Client: This site mixes exposed aromatic and aliphatic side chains with many charged ones, largely along strands. A binder has to cover the greasy parts without stranding the charges. The target is a DUF3224 domain-containing protein from Pseudoalteromonas, possibly just one domain of it.

Its sequence is: MKLAGIFQVIDWQESDVDLLDNETKITHAIVQQTYKGDLVGTSTVHYLLYYDKEGNAAFNGLEIFKHESNEESTLVIRHEGRFKDGIASSNFSIINCEYNQDMIGKTGSFKSIEGQKSTYLIE

The starting minibinder, 65 residues long, is: QETPFEARGRELARLLRAFIREHPEAYASNDDDSAEGRKRILFRLVHRNFPGYEALVFLFDFDLN

Predicted structure:
């Protein structure tokens, strides 16, 4: 069963973790998002990001999504993503789901679009 | 209504326009006028001059012309 929609970044607070040199660094971001489509709710994401000399980034993260209708209906999502060619994208997996055990282990992706939004798909 | 993140994007756009007006060579491309090349130039500019704003380069589209 496929789930699809759009999420929008509401807030992105990023701080330096390791200033490797003047062209590369590791940061931590705390990100707030809203979801529309098959998932409706809000999430908080914690990313660790590595910015490289090419002007790109690699990141990993953990996301907690809560349904608007019931905050106890949560997903925990693990991301592996990148900033490349002007696009943010991720391949992710659902590592916990409080309301549907069949969701655990499902994978998906997101890809950024205009307006600080991304399309997502979960298969 | 504008989100806090959208407000940060608008602020960075203002800062970039002012910087490029003062330093037009910083945004000039010698060889690569593609959308991807412009993003790389913009990332380098932001990384060097406006640390902490790097993610916005990927998440906003700036009209700086």

What do the comparisons rest on?

Consultant: Structures and effects on binding are all computed rather than measured, from a model's judgment of each predicted interface.

Client: The first trial pairs E54I with F58Y in binder helix 3. Glu54 forms a salt bridge with target Lys25 and touches target Tyr51, while Phe58 rests on target Asn56, Phe83 and Gly86. Is the binder predicted to attach better?

Consultant: No, it is predicted to attach far less well, with no reliable placement. Losing the salt bridge or adding a hydroxyl could each be costly, but this trial cannot separate them.

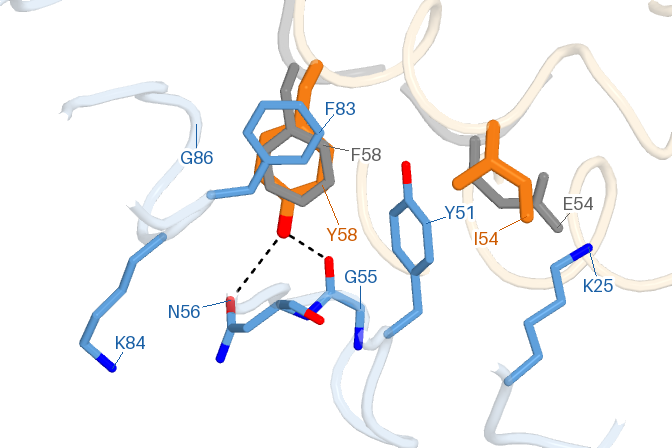
E54I and F58Y near target Lys25, Tyr51 and Phe83, with old side chains gray, new ones orange and target residues blue. In every panel, a dashed line is a polar contact in that particular model; a bond that most other predictions lack is treated as absent in the text.

Client: Binder Leu59 lies against target Trp12, and its backbone hydrogen-bonds to target Gln116. Could L59I give a tighter modelled hold?

Consultant: No, the modelled hold is looser, and the new contacts are uncertain. Isoleucine is equally greasy but branches nearer the backbone, which may suit both the helix and the tryptophan surface less well.

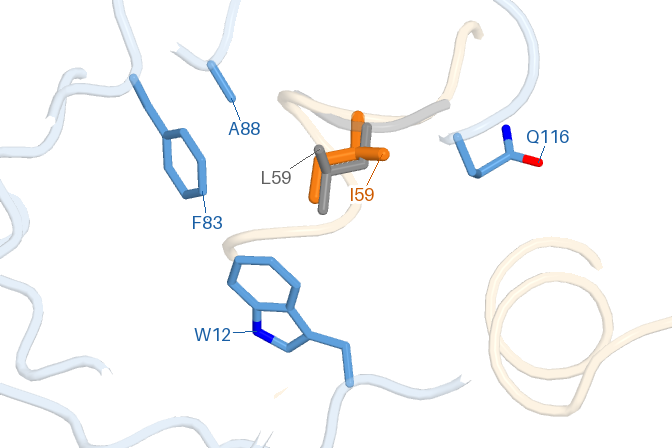
L59I beside target Trp12, Phe83 and Gln116.

Client: Binder Pro4, in helix 1, only grazes target Ile10 and Asp11. Is the P4W variant expected to bind more tightly or more loosely than the current lead?

Consultant: Far more loosely, by prediction, with no dependable bound arrangement. The bulky indole may not fit, or proline may be shaping the start of the helix.

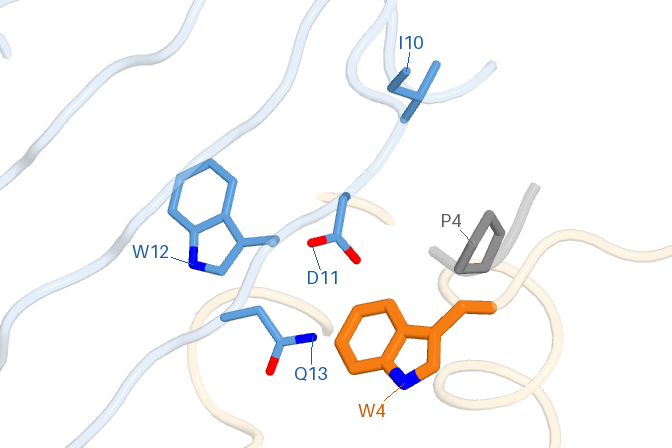
P4W near target Ile10, Asp11, Trp12 and Gln13.

Client: P4N puts a smaller, polar residue at that same glancing contact. Does it favor or disfavor predicted binding?

Consultant: It disfavors predicted binding, and the binder's position is again unclear. Two very different replacements both lose ground, suggesting that proline's backbone constraint matters more than its light contacts imply.

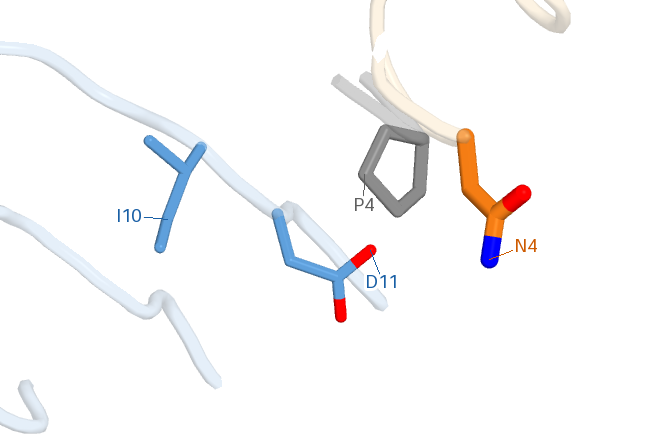
P4N beside target Ile10 and Asp11.

Client: G52A changes a binder loop glycine that brushes target Lys25, and comes with F58Y at the ring on target Phe83. True or false: the pair is expected to favor binding.

Consultant: False; it is expected to disfavor binding, and no clear interface emerges. Tyrosine is a suspect, having appeared in both losing pairs, but alanine could also restrict a turn that needs glycine's flexibility.

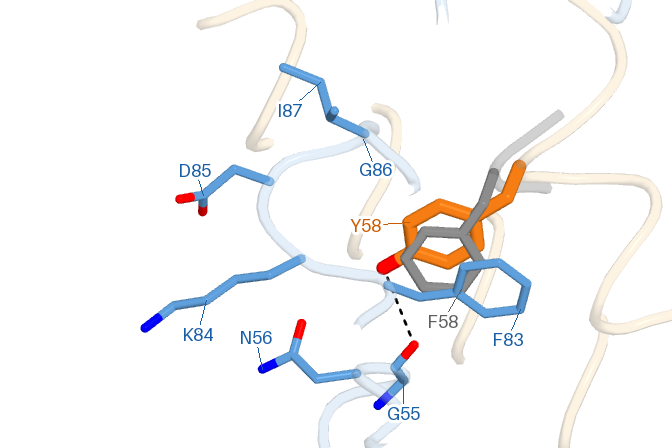
F58Y among target Asn56, Phe83, Gly86 and Ile87.

Client: F58D alone replaces the binder ring covering target Asn56, Phe83 and Gly86. Is predicted binding worse or better?

Consultant: Far worse in the prediction, with no trustworthy contacts to inspect. Aspartate probably gives up the aromatic packing and brings a charge that is costly to remove from water.

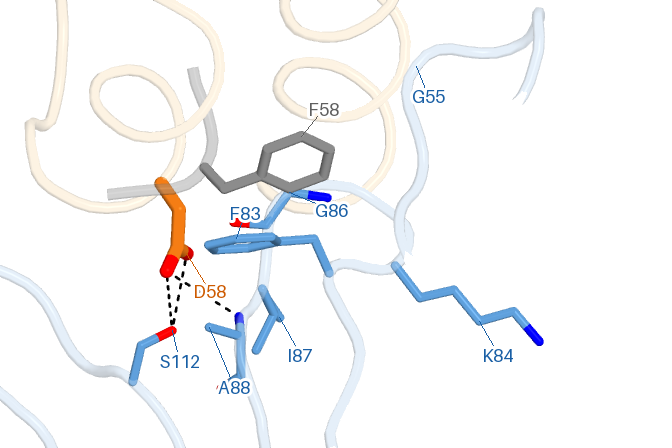
F58D near target Phe83, Gly86, Ile87 and Ala88.

Client: Binder Phe5 touches target Val9, Trp12 and Gln116, and shares a backbone hydrogen bond with target Ile10. After F5H, does the modelled binder attach better?

Consultant: No, it is predicted to attach less well, and its placement is doubtful. Histidine keeps a ring but is more polar, which may suit this largely greasy patch poorly.

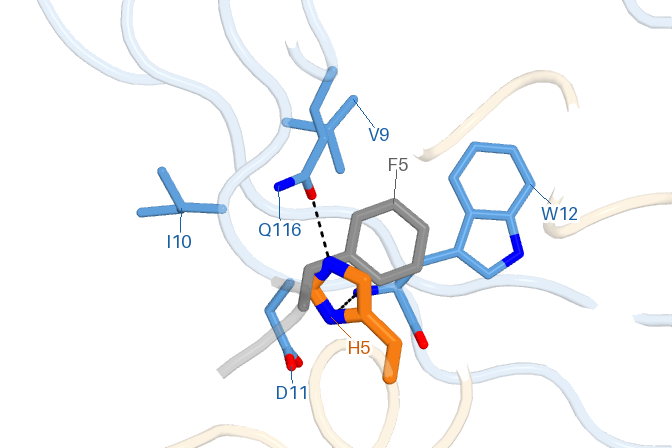
F5H beside target Val9, Ile10, Trp12 and Gln116.

Client: Binder Ala55, in helix 3, sits against target Trp12 and Phe83. Could A55I tighten the predicted hold?

Consultant: No, the predicted hold is looser, without a convincing docked position. Alanine's methyl may already fill the available room, so a larger group could push the helix away from those rings.

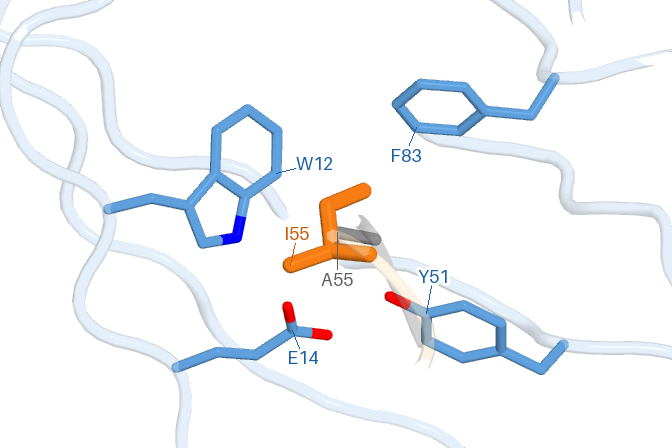
A55I facing target Trp12, Tyr51 and Phe83.

Client: F5Q puts an amide where the binder's ring meets target Val9, Trp12 and Gln116. Is this variant computed to bind more tightly or more loosely?

Consultant: It is computed to bind far more loosely, and its contacts are unresolved. Together with histidine, glutamine suggests that this position needs a nonpolar side chain.

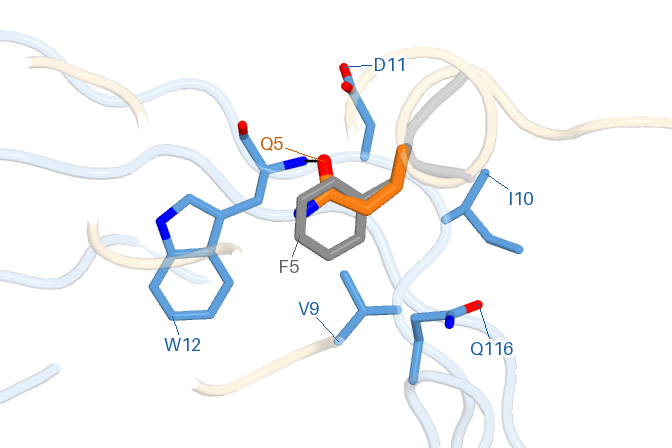
F5Q near target Val9, Ile10, Trp12 and Gln116.

Client: Binder Arg8, in helix 1, hydrogen-bonds to the backbone of target Trp12. Does R8K favor or disfavor modelled binding?

Consultant: It favors modelled binding, and this variant becomes the current lead. Lys8 keeps that hydrogen bond and adds one to target Gln13. The shorter side chain may place its positive charge more conveniently between these partners.

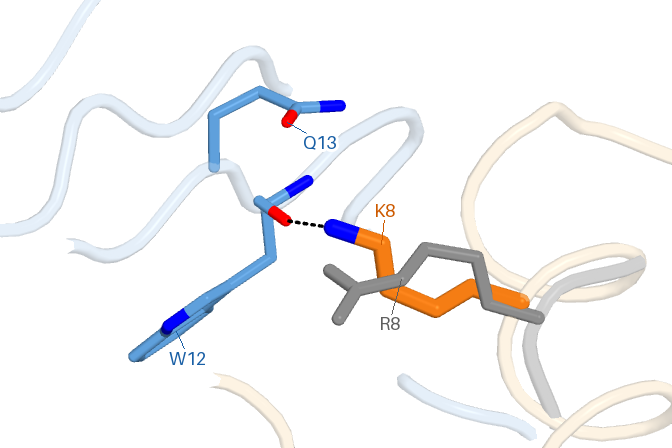
R8K beside target Trp12 and Gln13.

Client: On that background, F5V shrinks the binder residue on target Val9, Trp12 and Gln116, while E36L replaces a helix 2 glutamate lying against the similarly charged target Asp85. True or false: the pair is predicted to favor binding.

Consultant: True, predicted binding improves, and both mutations join the current lead. Binder Val5 touches target Val9, Ile10 and Asp11 and retains the backbone hydrogen bond. Binder Leu36 still meets target Asp85, and binder Lys8 gains a salt bridge with target Asp11. Relief of charge repulsion and a neater fit along the strand are both plausible, but neither mutation can take the credit alone.

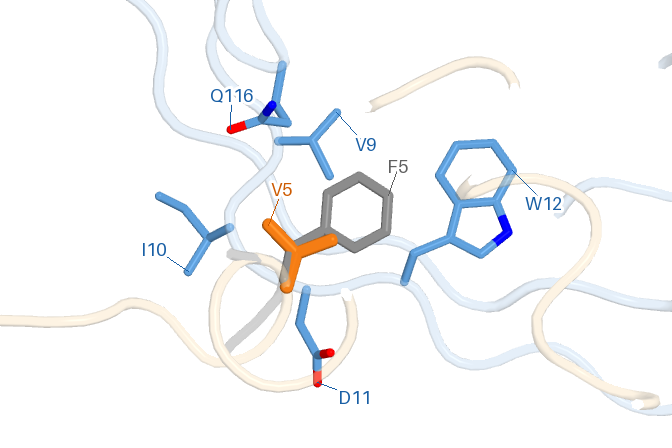
F5V alongside target Val9, Ile10, Asp11 and Trp12.

Client: A55R puts a long, charged side chain where the binder's alanine meets target Trp12 and Phe83. Is computed binding worse or better?

Consultant: Computed binding is worse. Arginine still touches both rings, and binder Arg40 gains a salt bridge with target Glu54, but binder Leu59 loses contact with target Trp12. The added bulk seems to disturb neighboring packing.

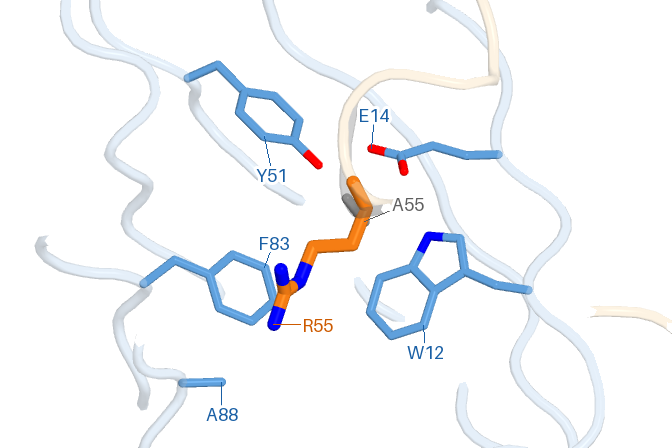
A55R among target Trp12, Glu14, Tyr51 and Phe83.

Client: Binder Glu6, in helix 1, scarcely reaches target Gln116. Is the binder expected to attach better after E6Q?

Consultant: No, it is expected to attach about as before, so the mutation is not kept. Glutamine only skims target Gln8 and Gln116, suggesting that charge matters little at this peripheral position.

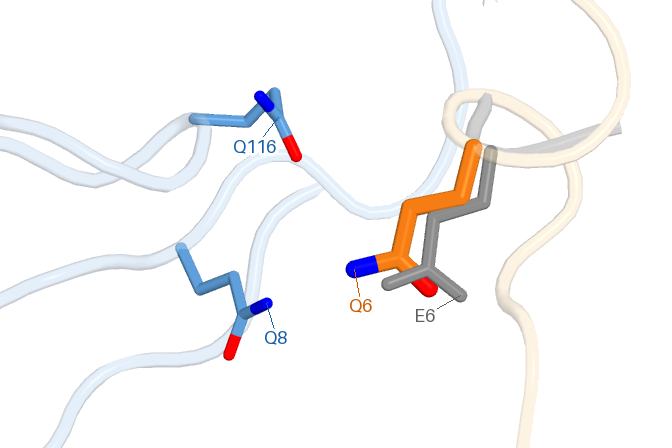
E6Q near target Gln8 and Gln116.

Client: Binder Lys8 pairs with target Asp11 and bonds to the backbone of target Trp12, while binder Phe58 now rests on target Phe83 and Gly86. Could K8H with F58Y give a tighter predicted hold?

Consultant: No, a far looser predicted hold, with no reliable geometry. Histidine is shorter and mostly uncharged, so it may not replace lysine's interactions. Every pair containing F58Y has lost ground, though its own share remains unknown.

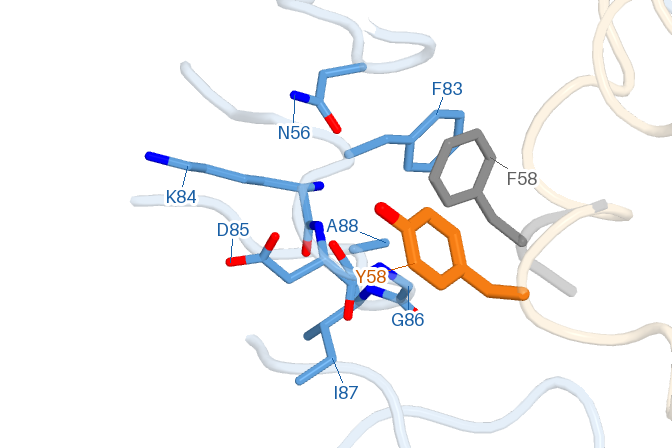
F58Y, with the variant laid onto the earlier design's pose, near target Asn56, Phe83 and Gly86.

Client: Binder Phe43, in helix 2, leans on target Tyr51 and Gly55. Is the F43A variant modelled as binding more tightly or more loosely than the current lead?

Consultant: Far more tightly, as modelled, and F43A is carried forward. Ala43 keeps only the contact with target Gly55, while neighboring binder Arg44 gains a backbone-to-backbone hydrogen bond with target Glu54. Binder Val5 reaches target Gln116, binder Lys8 trades its salt bridge for a hydrogen bond to target Gln13, and binder His47 stops packing against target Glu23. Removing the ring probably lets helix 2 settle against the target's loop.

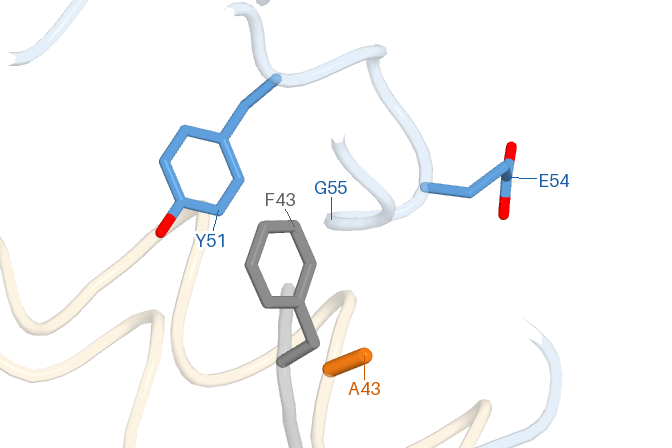
F43A beside target Tyr51, Glu54 and Gly55.

Client: A55N introduces an amide at the binder's contact with target Trp12 and Phe83. Does that favor or disfavor predicted binding?

Consultant: It strongly disfavors predicted binding. Asparagine still meets both rings, but binder Val5 loses its contacts with target Asp11 and Gln116. With isoleucine and arginine also losing, limited space is the likely common cause, and burying an amide may add a penalty.

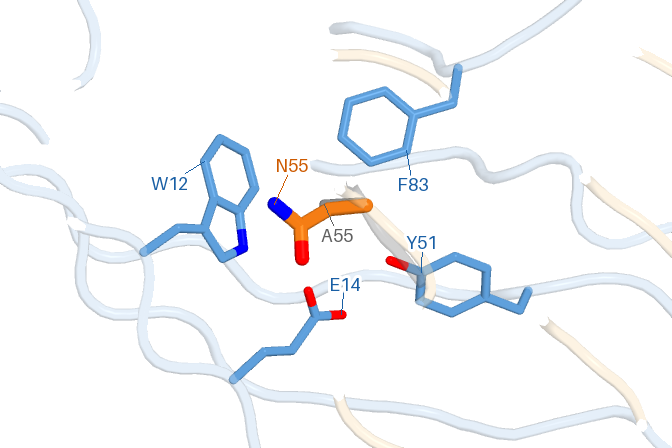
A55N facing target Trp12, Tyr51 and Phe83.

Client: Binder Arg44 meets target Glu54 through packing, a salt bridge and that backbone bond. The binder's own Glu54 touches target Tyr51 and pairs with target Lys25, though it lies near the acidic target Glu14 and Asp16. Is expected binding worse or better with R44H plus E54M?

Consultant: Expected binding is far worse. Binder His44 merely brushes target Lys53 and Glu54, and binder Met54 rests on target Tyr51 and Gly55. Binder Lys8 regains its salt bridge, but binder Pro4, Val5 and Ala43 lose packing on target Ile10, Gln116 and Gly55, respectively. The lost polar links probably outweigh any relief of repulsion, although the mutations' effects cannot be separated.

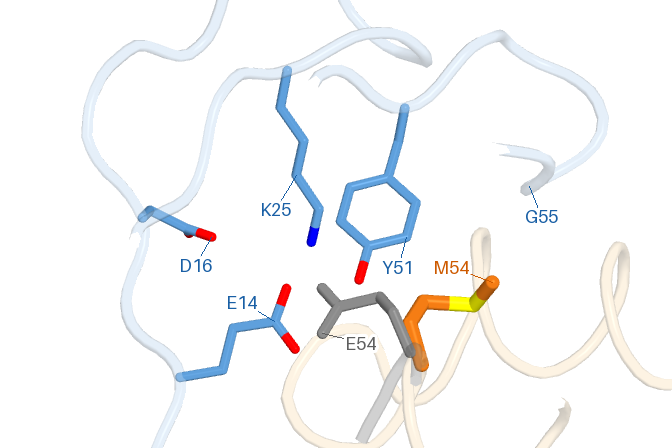
E54M among target Glu14, Asp16, Lys25, Tyr51 and Gly55.

Client: Binder Val5 contacts target Val9, Ile10, Asp11 and Gln116. True or false: relative to the current lead, V5L is predicted to favor binding.

Consultant: False; predicted binding is about the same, so valine stays. Leucine packs against only Val9 and Gln116 of the target, but preserves the backbone bond to target Ile10. Either aliphatic side chain appears adequate.

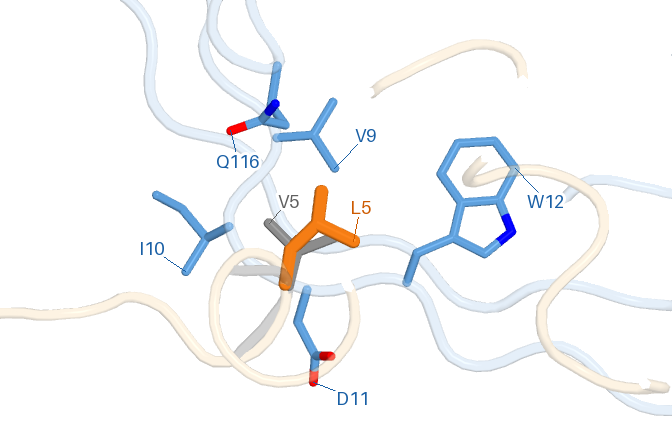
V5L alongside target Val9, Ile10, Asp11 and Gln116.

Client: Which design ranks best overall?

Consultant: The one carrying F5V, R8K, E36L and F43A. It is predicted to bind far better than the start, with a confidently modelled interface.

Its sequence is: QETPVEAKGRELARLLRAFIREHPEAYASNDDDSALGRKRILARLVHRNFPGYEALVFLFDFDLN

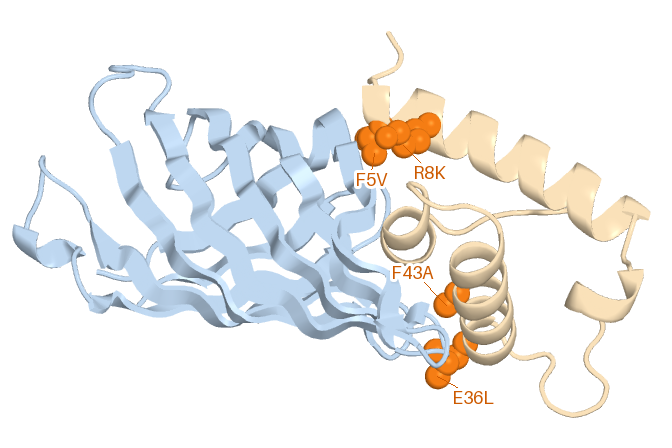
The whole final complex, with the target pale blue, the binder pale orange and the side chains that differ from the start as orange spheres.

Client: What does this target want from a binder?

Consultant: The predictions favor a closely fitted nonpolar face on helix 3, covering target Trp12 and Phe83: small Ala55, aromatic Phe58, and leucine rather than isoleucine at 59. Along target Val9 to Gln13, they favor binder Pro4, a nonpolar residue such as valine or leucine at 5, and lysine at 8 for hydrogen bonding.

On helix 2, they favor alanine over phenylalanine at 43, apparently making room for a backbone bond to the target's loop. The best design also has uncharged Leu36 beside target Asp85, and salt bridges from binder Arg44 to target Glu54 and from binder Glu54 to target Lys25, though those positions change only in paired mutations.

The predictions argue against enlarging binder position 55, making 5 polar, putting an acid at 58 or replacing Pro4, and they cast suspicion on tyrosine at 58. At this site, they reward fit more than bulk.